Design review of a minibinder against 8-oxo-dGTP diphosphatase

This site on 8-oxo-dGTP diphosphatase, from the Terrabacteria group, posed a problem of mixed chemistry. Aromatic and aliphatic side chains lay among lysines, amides and exposed backbone, so a binder had to cover greasy surface without stranding polar groups away from water. All structures and binding outcomes here were computed, and none was checked by experiment.

Target sequence: MINVVAAIIKNKEGKILIAQRNLKKAQGGLWEFPGGKVEYGETQEAAIVREIKEELNMDIKFDECFDEKIYKYPEKTIRLIAINCSMIGDTYEVREHEQIVWVTPDEFFNYKFAPADIYFVNKIVNNK

Starting binder, 85 residues: SMRKEFYRLADILVEYLQAMNKEEIQELAEKIKQWSRDELIDWIKEVLREQGVEVTDEEILNRLADHIIDVVEYIDEMRENPDAY

This is the structural model for those sequences.
Amino acid sequence: MINVVAAIIKNKEGKILIAQRNLKKAQGGLWEFPGGKVEYGETQEAAIVREIKEELNMDIKFDECFDEKIYKYPEKTIRLIAINCSMIGDTYEVREHEQIVWVTPDEFFNYKFAPADIYFVNKIVNNK
Amino acid sequence: SMRKEFYRLADILVEYLQAMNKEEIQELAEKIKQWSRDELIDWIKEVLREQGVEVTDEEILNRLADHIIDVVEYIDEMRENPDAY
Repeated sequence: MINVVAAIIKNKEGKILIAQRNLKKAQGGLWEFPGGKVEYGETQEAAIVREIKEELNMDIKFDECFDEKIYKYPEKTIRLIAINCSMIGDTYEVREHEQIVWVTPDEFFNYKFAPADIYFVNKIVNNK
Repeated sequence: SMRKEFYRLADILVEYLQAMNKEEIQELAEKIKQWSRDELIDWIKEVLREQGVEVTDEEILNRLADHIIDVVEYIDEMRENPDAY
């Protein structure tokens, strides 16, 4: 099983960060909650803080686990763990994504999300 | 609302597609390239009907169709590329 963390980051205005995947990696550059694989011996909190610092040069606070979804492919099993986080300060640098935006859930409809994130988008939008 | 319903239905379709094996998703990807828009929408309706959901709203169906092509390609790519996650 591969553990992957994804950050639902809120800024001081309460808006949520979404990031567009690099256009070279995905057709059309689908949108996602940023994150990455949990490394061996690493906690979820350490992983999400490290991934967001690497990808966005952003400091975040781990608040709580939001939810998780297990995706069973024939070749591998992925445990995707969504984590509520808060941005610390107001500085960042987009390093790996095409771009980022700060949005409310009502604005999610303007963005085409990666399939793995749809479960979490549905839960946020439908207050589950 | 239409936006909330779209996400509910999209989640159902993604779960259905993610349960497909490698050959099934690759065959579907090839079929989608050959299908007309109406054939794709008919397929979406059939999948949702099999999951117990009847959808008649054409705006929702067209938006699902716009997404499903990218979803199928994304899932196929994620299975082939160990670094895609």

Each step applied mutations to the running best, initially the starting design, and was compared with it. Residues belong to the binder unless marked as the target's.

Step 1. Glu73→Gln/Ile75→Phe changed helix 4, where Glu73 had no steady partner and Ile75 only grazed target Tyr73. The pair was predicted to be tolerated, without gain, and was not kept. Gln73 stayed free, while Phe75 lay against target Tyr73 and Pro115. Gln18 lost its hydrogen bond to that tyrosine, which may have offset the added packing.

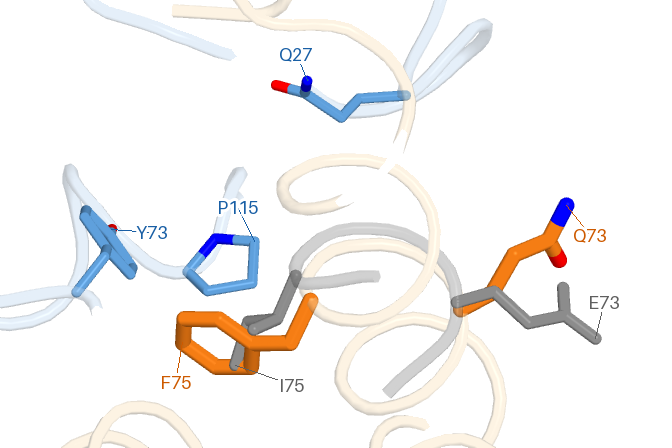
Ile75→Phe/Glu73→Gln near target Gln27, Tyr73 and Pro115, with old side chains gray, new ones orange and target residues blue. In every panel, a dashed line is a polar contact in that particular model; the text goes by what most predictions agree on, which may be fewer bonds.

Step 2. Glu15→Arg/Gln18→Arg altered helix 1, where Glu15 formed a salt bridge with target Lys69, and Gln18 touched target Tyr71 and hydrogen-bonded to target Tyr73. The variant was predicted to bind far worse. Arg18 still reached both tyrosines, but Arg15 found no partner. Reversing the charge beside the target's lysine was the likelier cause.

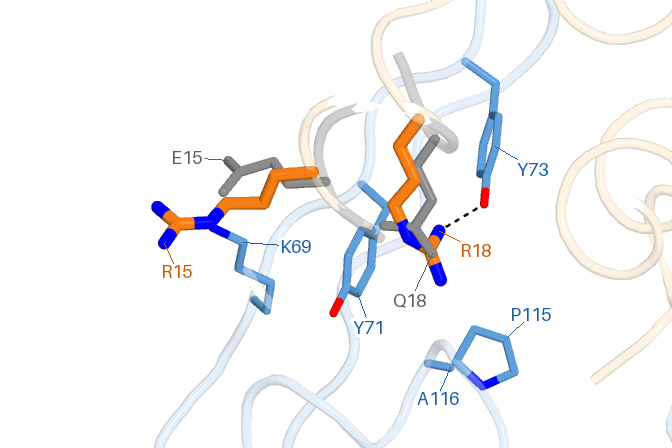
Gln18→Arg/Glu15→Arg beside target Lys69, Tyr71 and Tyr73.

Step 3. Tyr7→Ser/Asp11→Val also fell in helix 1. Tyr7 sat among target Phe108, Phe109, Val121, Asn122 and Val125, hydrogen-bonding to the phenylalanines' backbone, while Asp11 rested on target Tyr119 and Asn122. The predicted effect was negative. Ser7 reached only target Asn122, with a hydrogen bond, and Val11 met target Ile118 and Asn122. Vacating the hydrophobic patch probably cost more than these contacts returned.

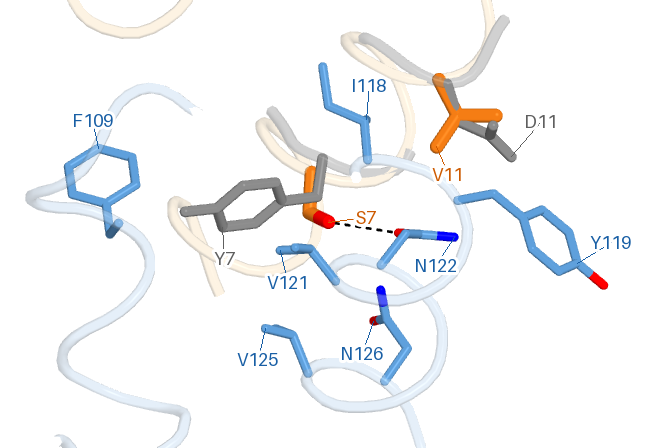
Tyr7→Ser/Asp11→Val with target Phe109, Ile118, Tyr119 and Asn122.

Step 4. Met2→Trp/Asp11→Met replaced helix 1 residues lying, respectively, on target Phe109 and on target Tyr119 and Asn122. This was predicted to diminish binding. Trp2 stayed on the phenylalanine, Met11 exchanged target Asn122 for target Ile118, and Arg3 lost its hydrogen bond to the backbone of target Asp106. Either lost polar contact could have contributed.

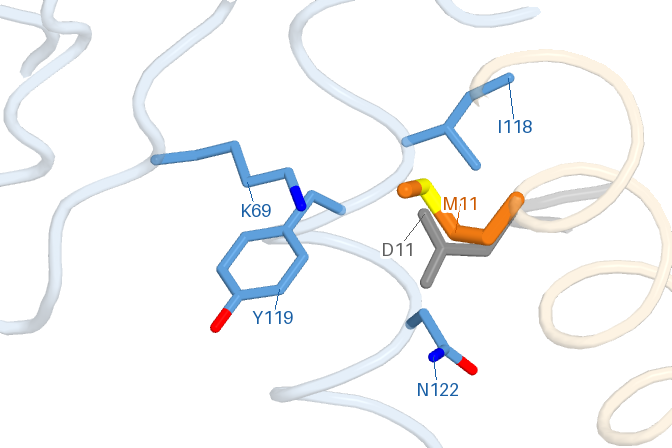
Asp11→Met among target Ile118, Tyr119 and Asn122.

Step 5. Arg8→Ser/Asp70→Ser shortened a helix 1 residue that brushed target Asn122 and a helix 4 residue that touched target Leu30 and paired with target Lys112. Predicted binding was essentially unchanged, and the starting design remained the running best. Ser8 stayed peripheral. Ser70 gave up the salt bridge but met target Pro115 and made a backbone hydrogen bond to target Gln27, perhaps in compensation.

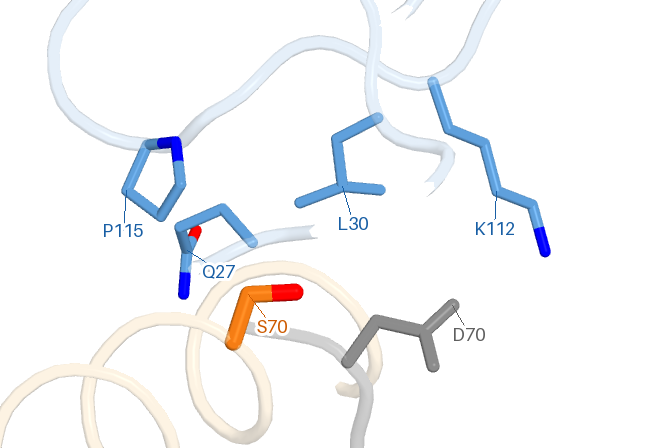
Asp70→Ser with target Gln27, Leu30, Lys112 and Pro115.

Step 6. Tyr7→Lys/Arg79→Glu replaced the ring beside target Phe108 and Phe109, along with a helix 4 arginine resting on target Tyr73. The pair was predicted to be severely damaging. The binder could not be placed reliably, so its new contacts were unknown. Burying a charge in the hydrophobic patch would plausibly be costly, although Glu79 may have shared the blame.

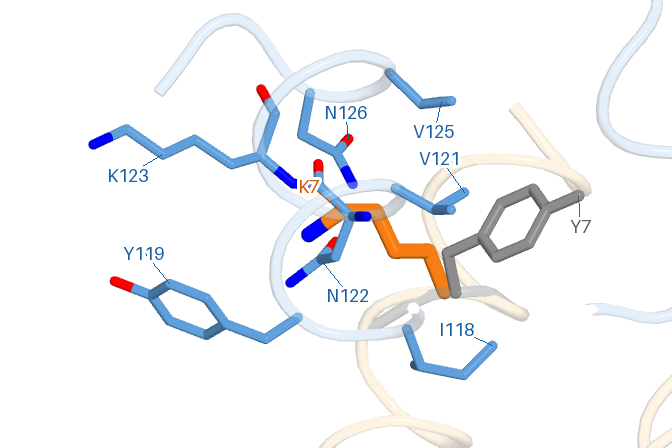
Tyr7→Lys overlaid on the earlier pose, near target Ile118, Val121, Asn122 and Val125.

Step 7. Arg3→Lys/Arg63→Ala changed arginines in helices 1 and 4. Both leaned on target Phe109, and they hydrogen-bonded to the target backbone at Asp106 and Phe109, respectively. The predicted effect was neutral, and neither mutation was retained. Lys3 reproduced the old contacts, while Ala63 kept only the packing, suggesting that the hydrogen bond from position 63 was dispensable.

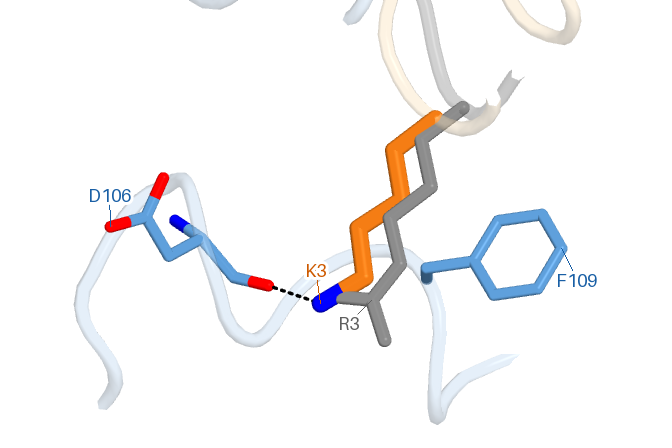
Arg3→Lys next to target Asp106 and Phe109.

Step 8. Tyr7→Ile/Asp11→Val put branched aliphatic residues in place of the ring in the hydrophobic patch and the acid on target Tyr119 and Asn122. The design was predicted to bind worse. Ile7 held target Val121, Asn122 and Val125 but missed both phenylalanines, and Val11 behaved as in step 3. Hydrophobicity without reach appeared insufficient, though the shared valine could also have explained both results.

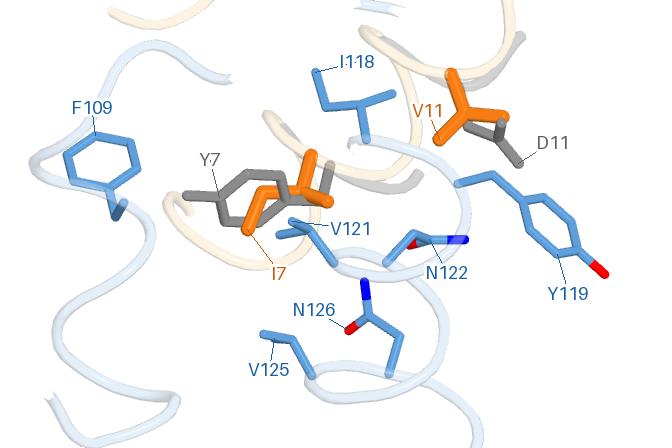
Tyr7→Ile/Asp11→Val with target Phe109, Ile118, Val121 and Val125.

Step 9. Tyr7→Phe/Met20→Phe removed the hydroxyl from the tyrosine bonded to the backbone of target Phe108 and Phe109, and changed a loop residue with no steady target contact. The pair was predicted to boost binding and became the running best. Phe7 lost the hydrogen bonds but kept the packing and extended it to target Ile118, while Phe20 stayed off the interface. A purely nonpolar ring probably suited the patch better, although neither mutation was tested alone.

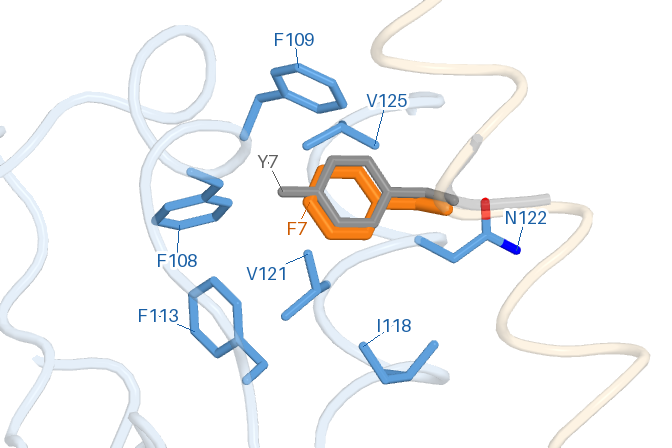
Tyr7→Phe among target Phe108, Phe109, Phe113, Ile118 and Val121.

Step 10. Lys4→Gln/Arg79→Ala changed both interface helices. Lys4 lay on target Val125 with a backbone hydrogen bond to target Asn126, while Arg79 now only skimmed target Pro74 and Glu75. The predicted effect was strongly positive, and both mutations were carried forward. Gln4 added a hydrogen bond to the backbone of target Val125 and packing on target Asn126. Ala79 and Ile75 settled on target Pro74, and Met78 and Ala84 gained contacts with target Lys76. The amide's bonding and a closer approach allowed by alanine may both have helped.

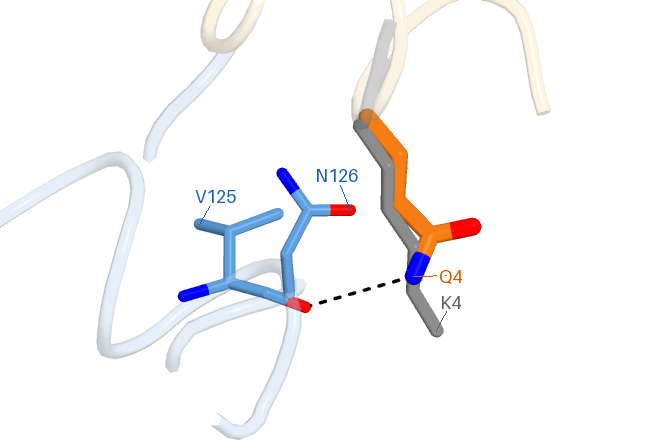
Lys4→Gln beside target Val125 and Asn126.

Step 11. Val14→Ile/Glu59→Leu altered marginal contacts, Val14 in helix 1 lying near target Tyr71, Pro115 and Ile118, and Glu59 in helix 4 near target Phe109. The variant was predicted to bind about as well and was set aside. Ile14 engaged target Pro115 and Ile118, and Leu59 reached target Phe109. The contacts did not explain why this extra packing brought no gain.

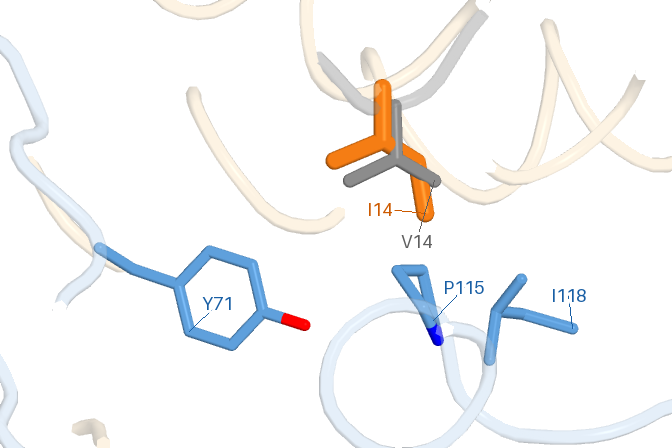
Val14→Ile with target Tyr71, Pro115 and Ile118.

Step 12. Gln18→His/Tyr85→Leu replaced the glutamine against target Tyr71 and Tyr73 and the terminal residue against target Val4, Gly36 and Lys37. The mutations were predicted to be tolerated, leaving the running best unchanged. His18 kept both tyrosines and hydrogen-bonded to target Tyr73, while Leu85 met target Ile2, Lys37 and Ile78. Each position seemed to have found a comparable arrangement.

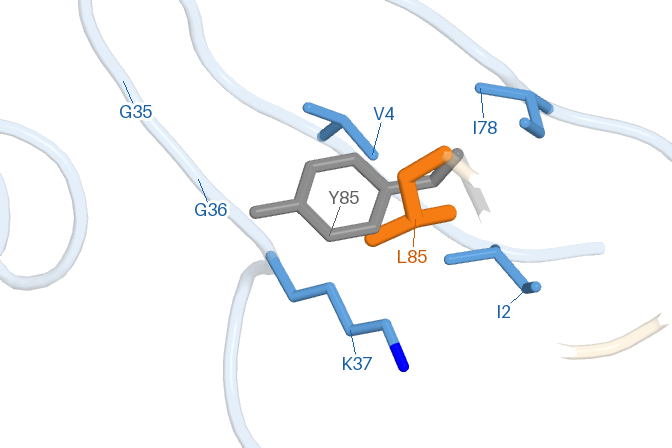
Tyr85→Leu near target Ile2, Val4, Lys37 and Ile78.

Step 13. Gln18→His/Met78→Val repeated the mutation beside the target's tyrosines and shortened a helix 4 methionine that spanned target Tyr73, Lys76 and Ile78. This combination was predicted to diminish binding. His18 behaved as before, but Val78 retained only target Tyr73, and backbone hydrogen bonds from positions 78 and 84 to target Lys76 disappeared. Given step 12, the short, branched valine was the likelier cause.

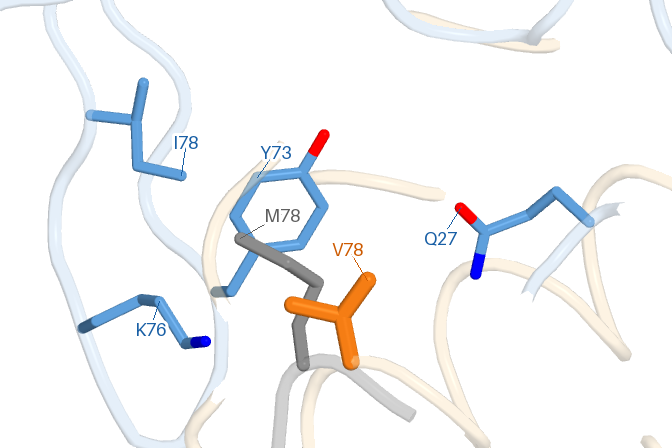
Met78→Val with target Tyr73, Lys76 and Ile78.

Step 14. Tyr74→Pro/Tyr85→Leu removed a helix 4 ring touching target Gln27, Tyr73, Pro115 and Ala116, plus the terminal ring on target Val4, Gly36 and Lys37. The predicted effect was strongly negative. The new proline contacted target Gln27, Leu30 and Pro115, and Leu85 met target Val4, Arg21 and Ile78. Since Leu85 had been tolerated in step 12, proline probably did the harm, by removing aromatic surface and a backbone amide hydrogen that the helix needed.

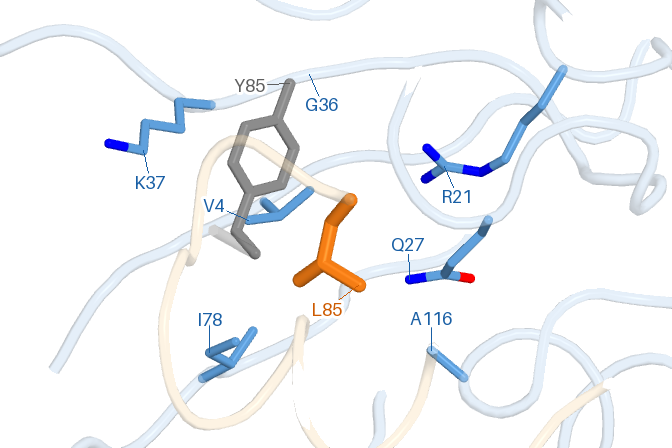
Tyr85→Leu near target Val4, Arg21, Lys37 and Ile78.

Step 15. Glu80→Lys/Ala84→Leu reversed a helix 4 charge with no steady target partner and enlarged a tail residue whose backbone hydrogen-bonded to target Lys76. The variant was predicted to bind worse. Lys80 remained free and Leu84 kept the bond, so their own contacts offered no explanation. Met78 lost its backbone bond to the same lysine and Phe7 left target Ile118, possibly reflecting a shifted pose.

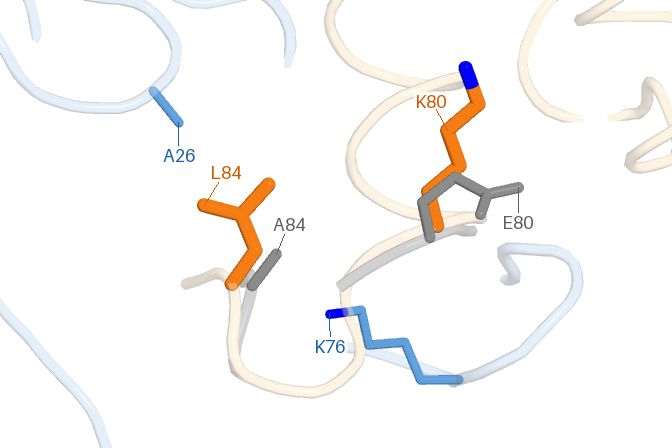
Ala84→Leu/Glu80→Lys with target Ala26 and Lys76.

Step 16. Gln4→Arg/Tyr85→Pro replaced the amide on target Val125 and Asn126 and the terminal tyrosine on target Val4, Gly36 and Lys37. The pair was predicted to be damaging. Arg4 made only the contacts that lysine had before step 10, and Pro85 merely grazed target Ile78. Both the lost hydrogen bond to target Val125 and the looser tail may have mattered.

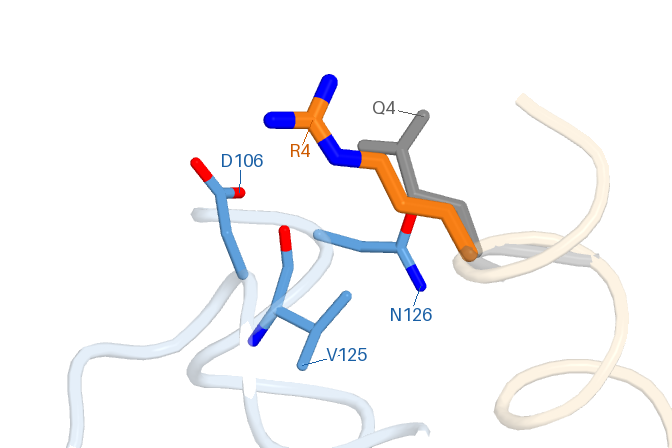
Gln4→Arg near target Asp106, Val125 and Asn126.

Step 17. Asp70→Leu/Ala79→Lys changed the helix 4 acid that touched target Leu30 and paired with target Lys112, and the alanine on target Pro74. The design was predicted to bind much worse. Leu70 made only glancing contacts. Lys79 stayed on the proline, but Gln18, Tyr74 and Ile75 all lost their packing against target Tyr73. Unlike serine earlier, leucine apparently offered nothing in exchange for the salt bridge, and the long lysine may have displaced the helix.

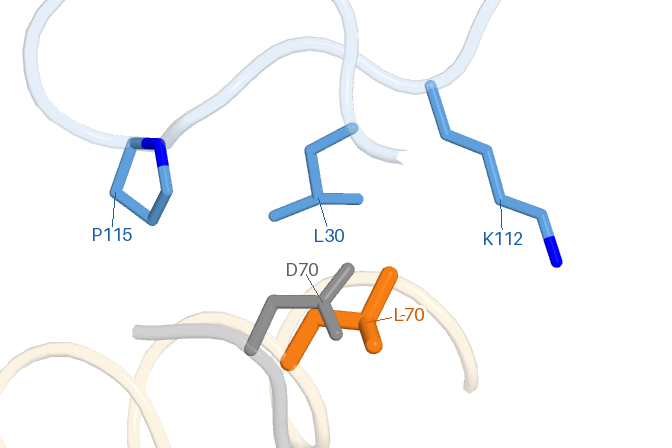
Asp70→Leu beside target Leu30, Lys112 and Pro115.

Step 18. Asp11→Glu/Arg63→Val lengthened the acid on target Tyr119 and Asn122 and replaced the arginine bonded to the backbone of target Phe109. This was predicted to diminish binding sharply. Glu11 kept the tyrosine and hydrogen-bonded to the asparagine, Val63 kept only its packing, and His67 moved from target Ile118 to target Lys112. Alanine had lost the same bond harmlessly in step 7, so the contacts explained little. Glutamate's length or valine's poor fit to helices may have been responsible.

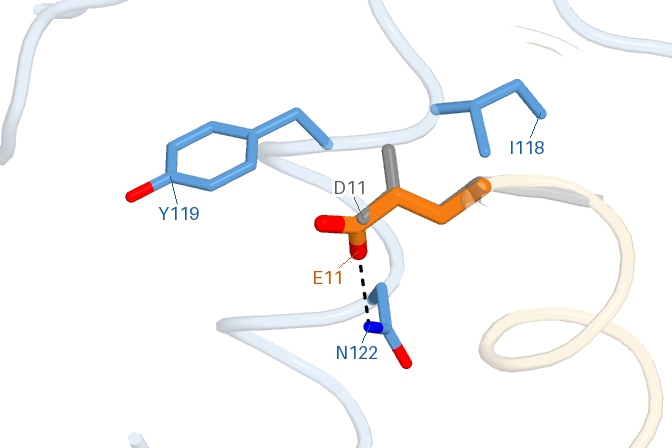
Asp11→Glu with target Ile118, Tyr119 and Asn122.

Step 19. Phe7→Met/Gln18→Tyr replaced the ring nestled among target Phe108, Phe109, Phe113, Ile118, Val121, Asn122 and Val125, and the glutamine on target Tyr71 and Tyr73. The predicted effect was large and negative. Met7 held only target Val121. Tyr18 kept both tyrosines and hydrogen-bonded to target Tyr73, although Tyr74 and Ile75 lost that residue. Emptying the hydrophobic patch was the likely cause, perhaps compounded by crowding from Tyr18.

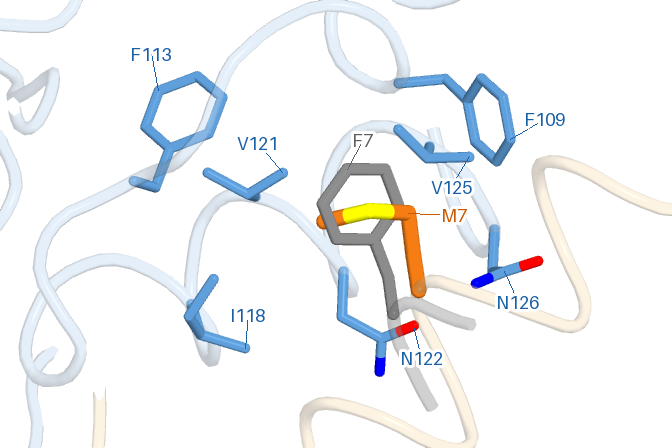
Phe7→Met among target Phe109, Phe113, Ile118, Val121 and Val125.

The overall best design came from step 10. It carried Lys4→Gln/Tyr7→Phe/Met20→Phe/Arg79→Ala, had a confidently modelled interface, and was predicted to bind far better than the start.

Final sequence: SMRQEFFRLADILVEYLQAFNKEEIQELAEKIKQWSRDELIDWIKEVLREQGVEVTDEEILNRLADHIIDVVEYIDEMAENPDAY

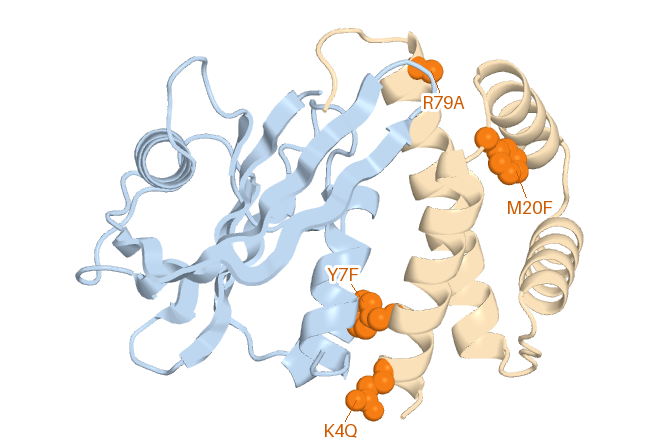
The final complex, with the target pale blue, the binder pale orange and side chains that differ from the start as orange spheres.

Because mutations came in pairs, preferences at single positions remained inferences. On helix 1, the predictions favored phenylalanine at position 7, filling the target patch around Phe108, Phe109 and Val121, and glutamine at position 4, bonding to the backbone of target Val125. They also favored keeping aspartate at position 11 and an acid at position 15 opposite target Lys69. On helix 4, they favored tyrosine at position 74 against target Pro115, a long, flexible methionine at position 78, and a small alanine at position 79 against target Pro74. Position 70 accepted aspartate or serine, both small and polar.

The predictions argued against nonaromatic residues at position 7, charge reversal at 15, leucine at 70, proline at 74, valine at 78 and long charged residues at 79. Extra hydrophobic bulk at positions 14, 59 and 75 added contacts without improving predicted binding.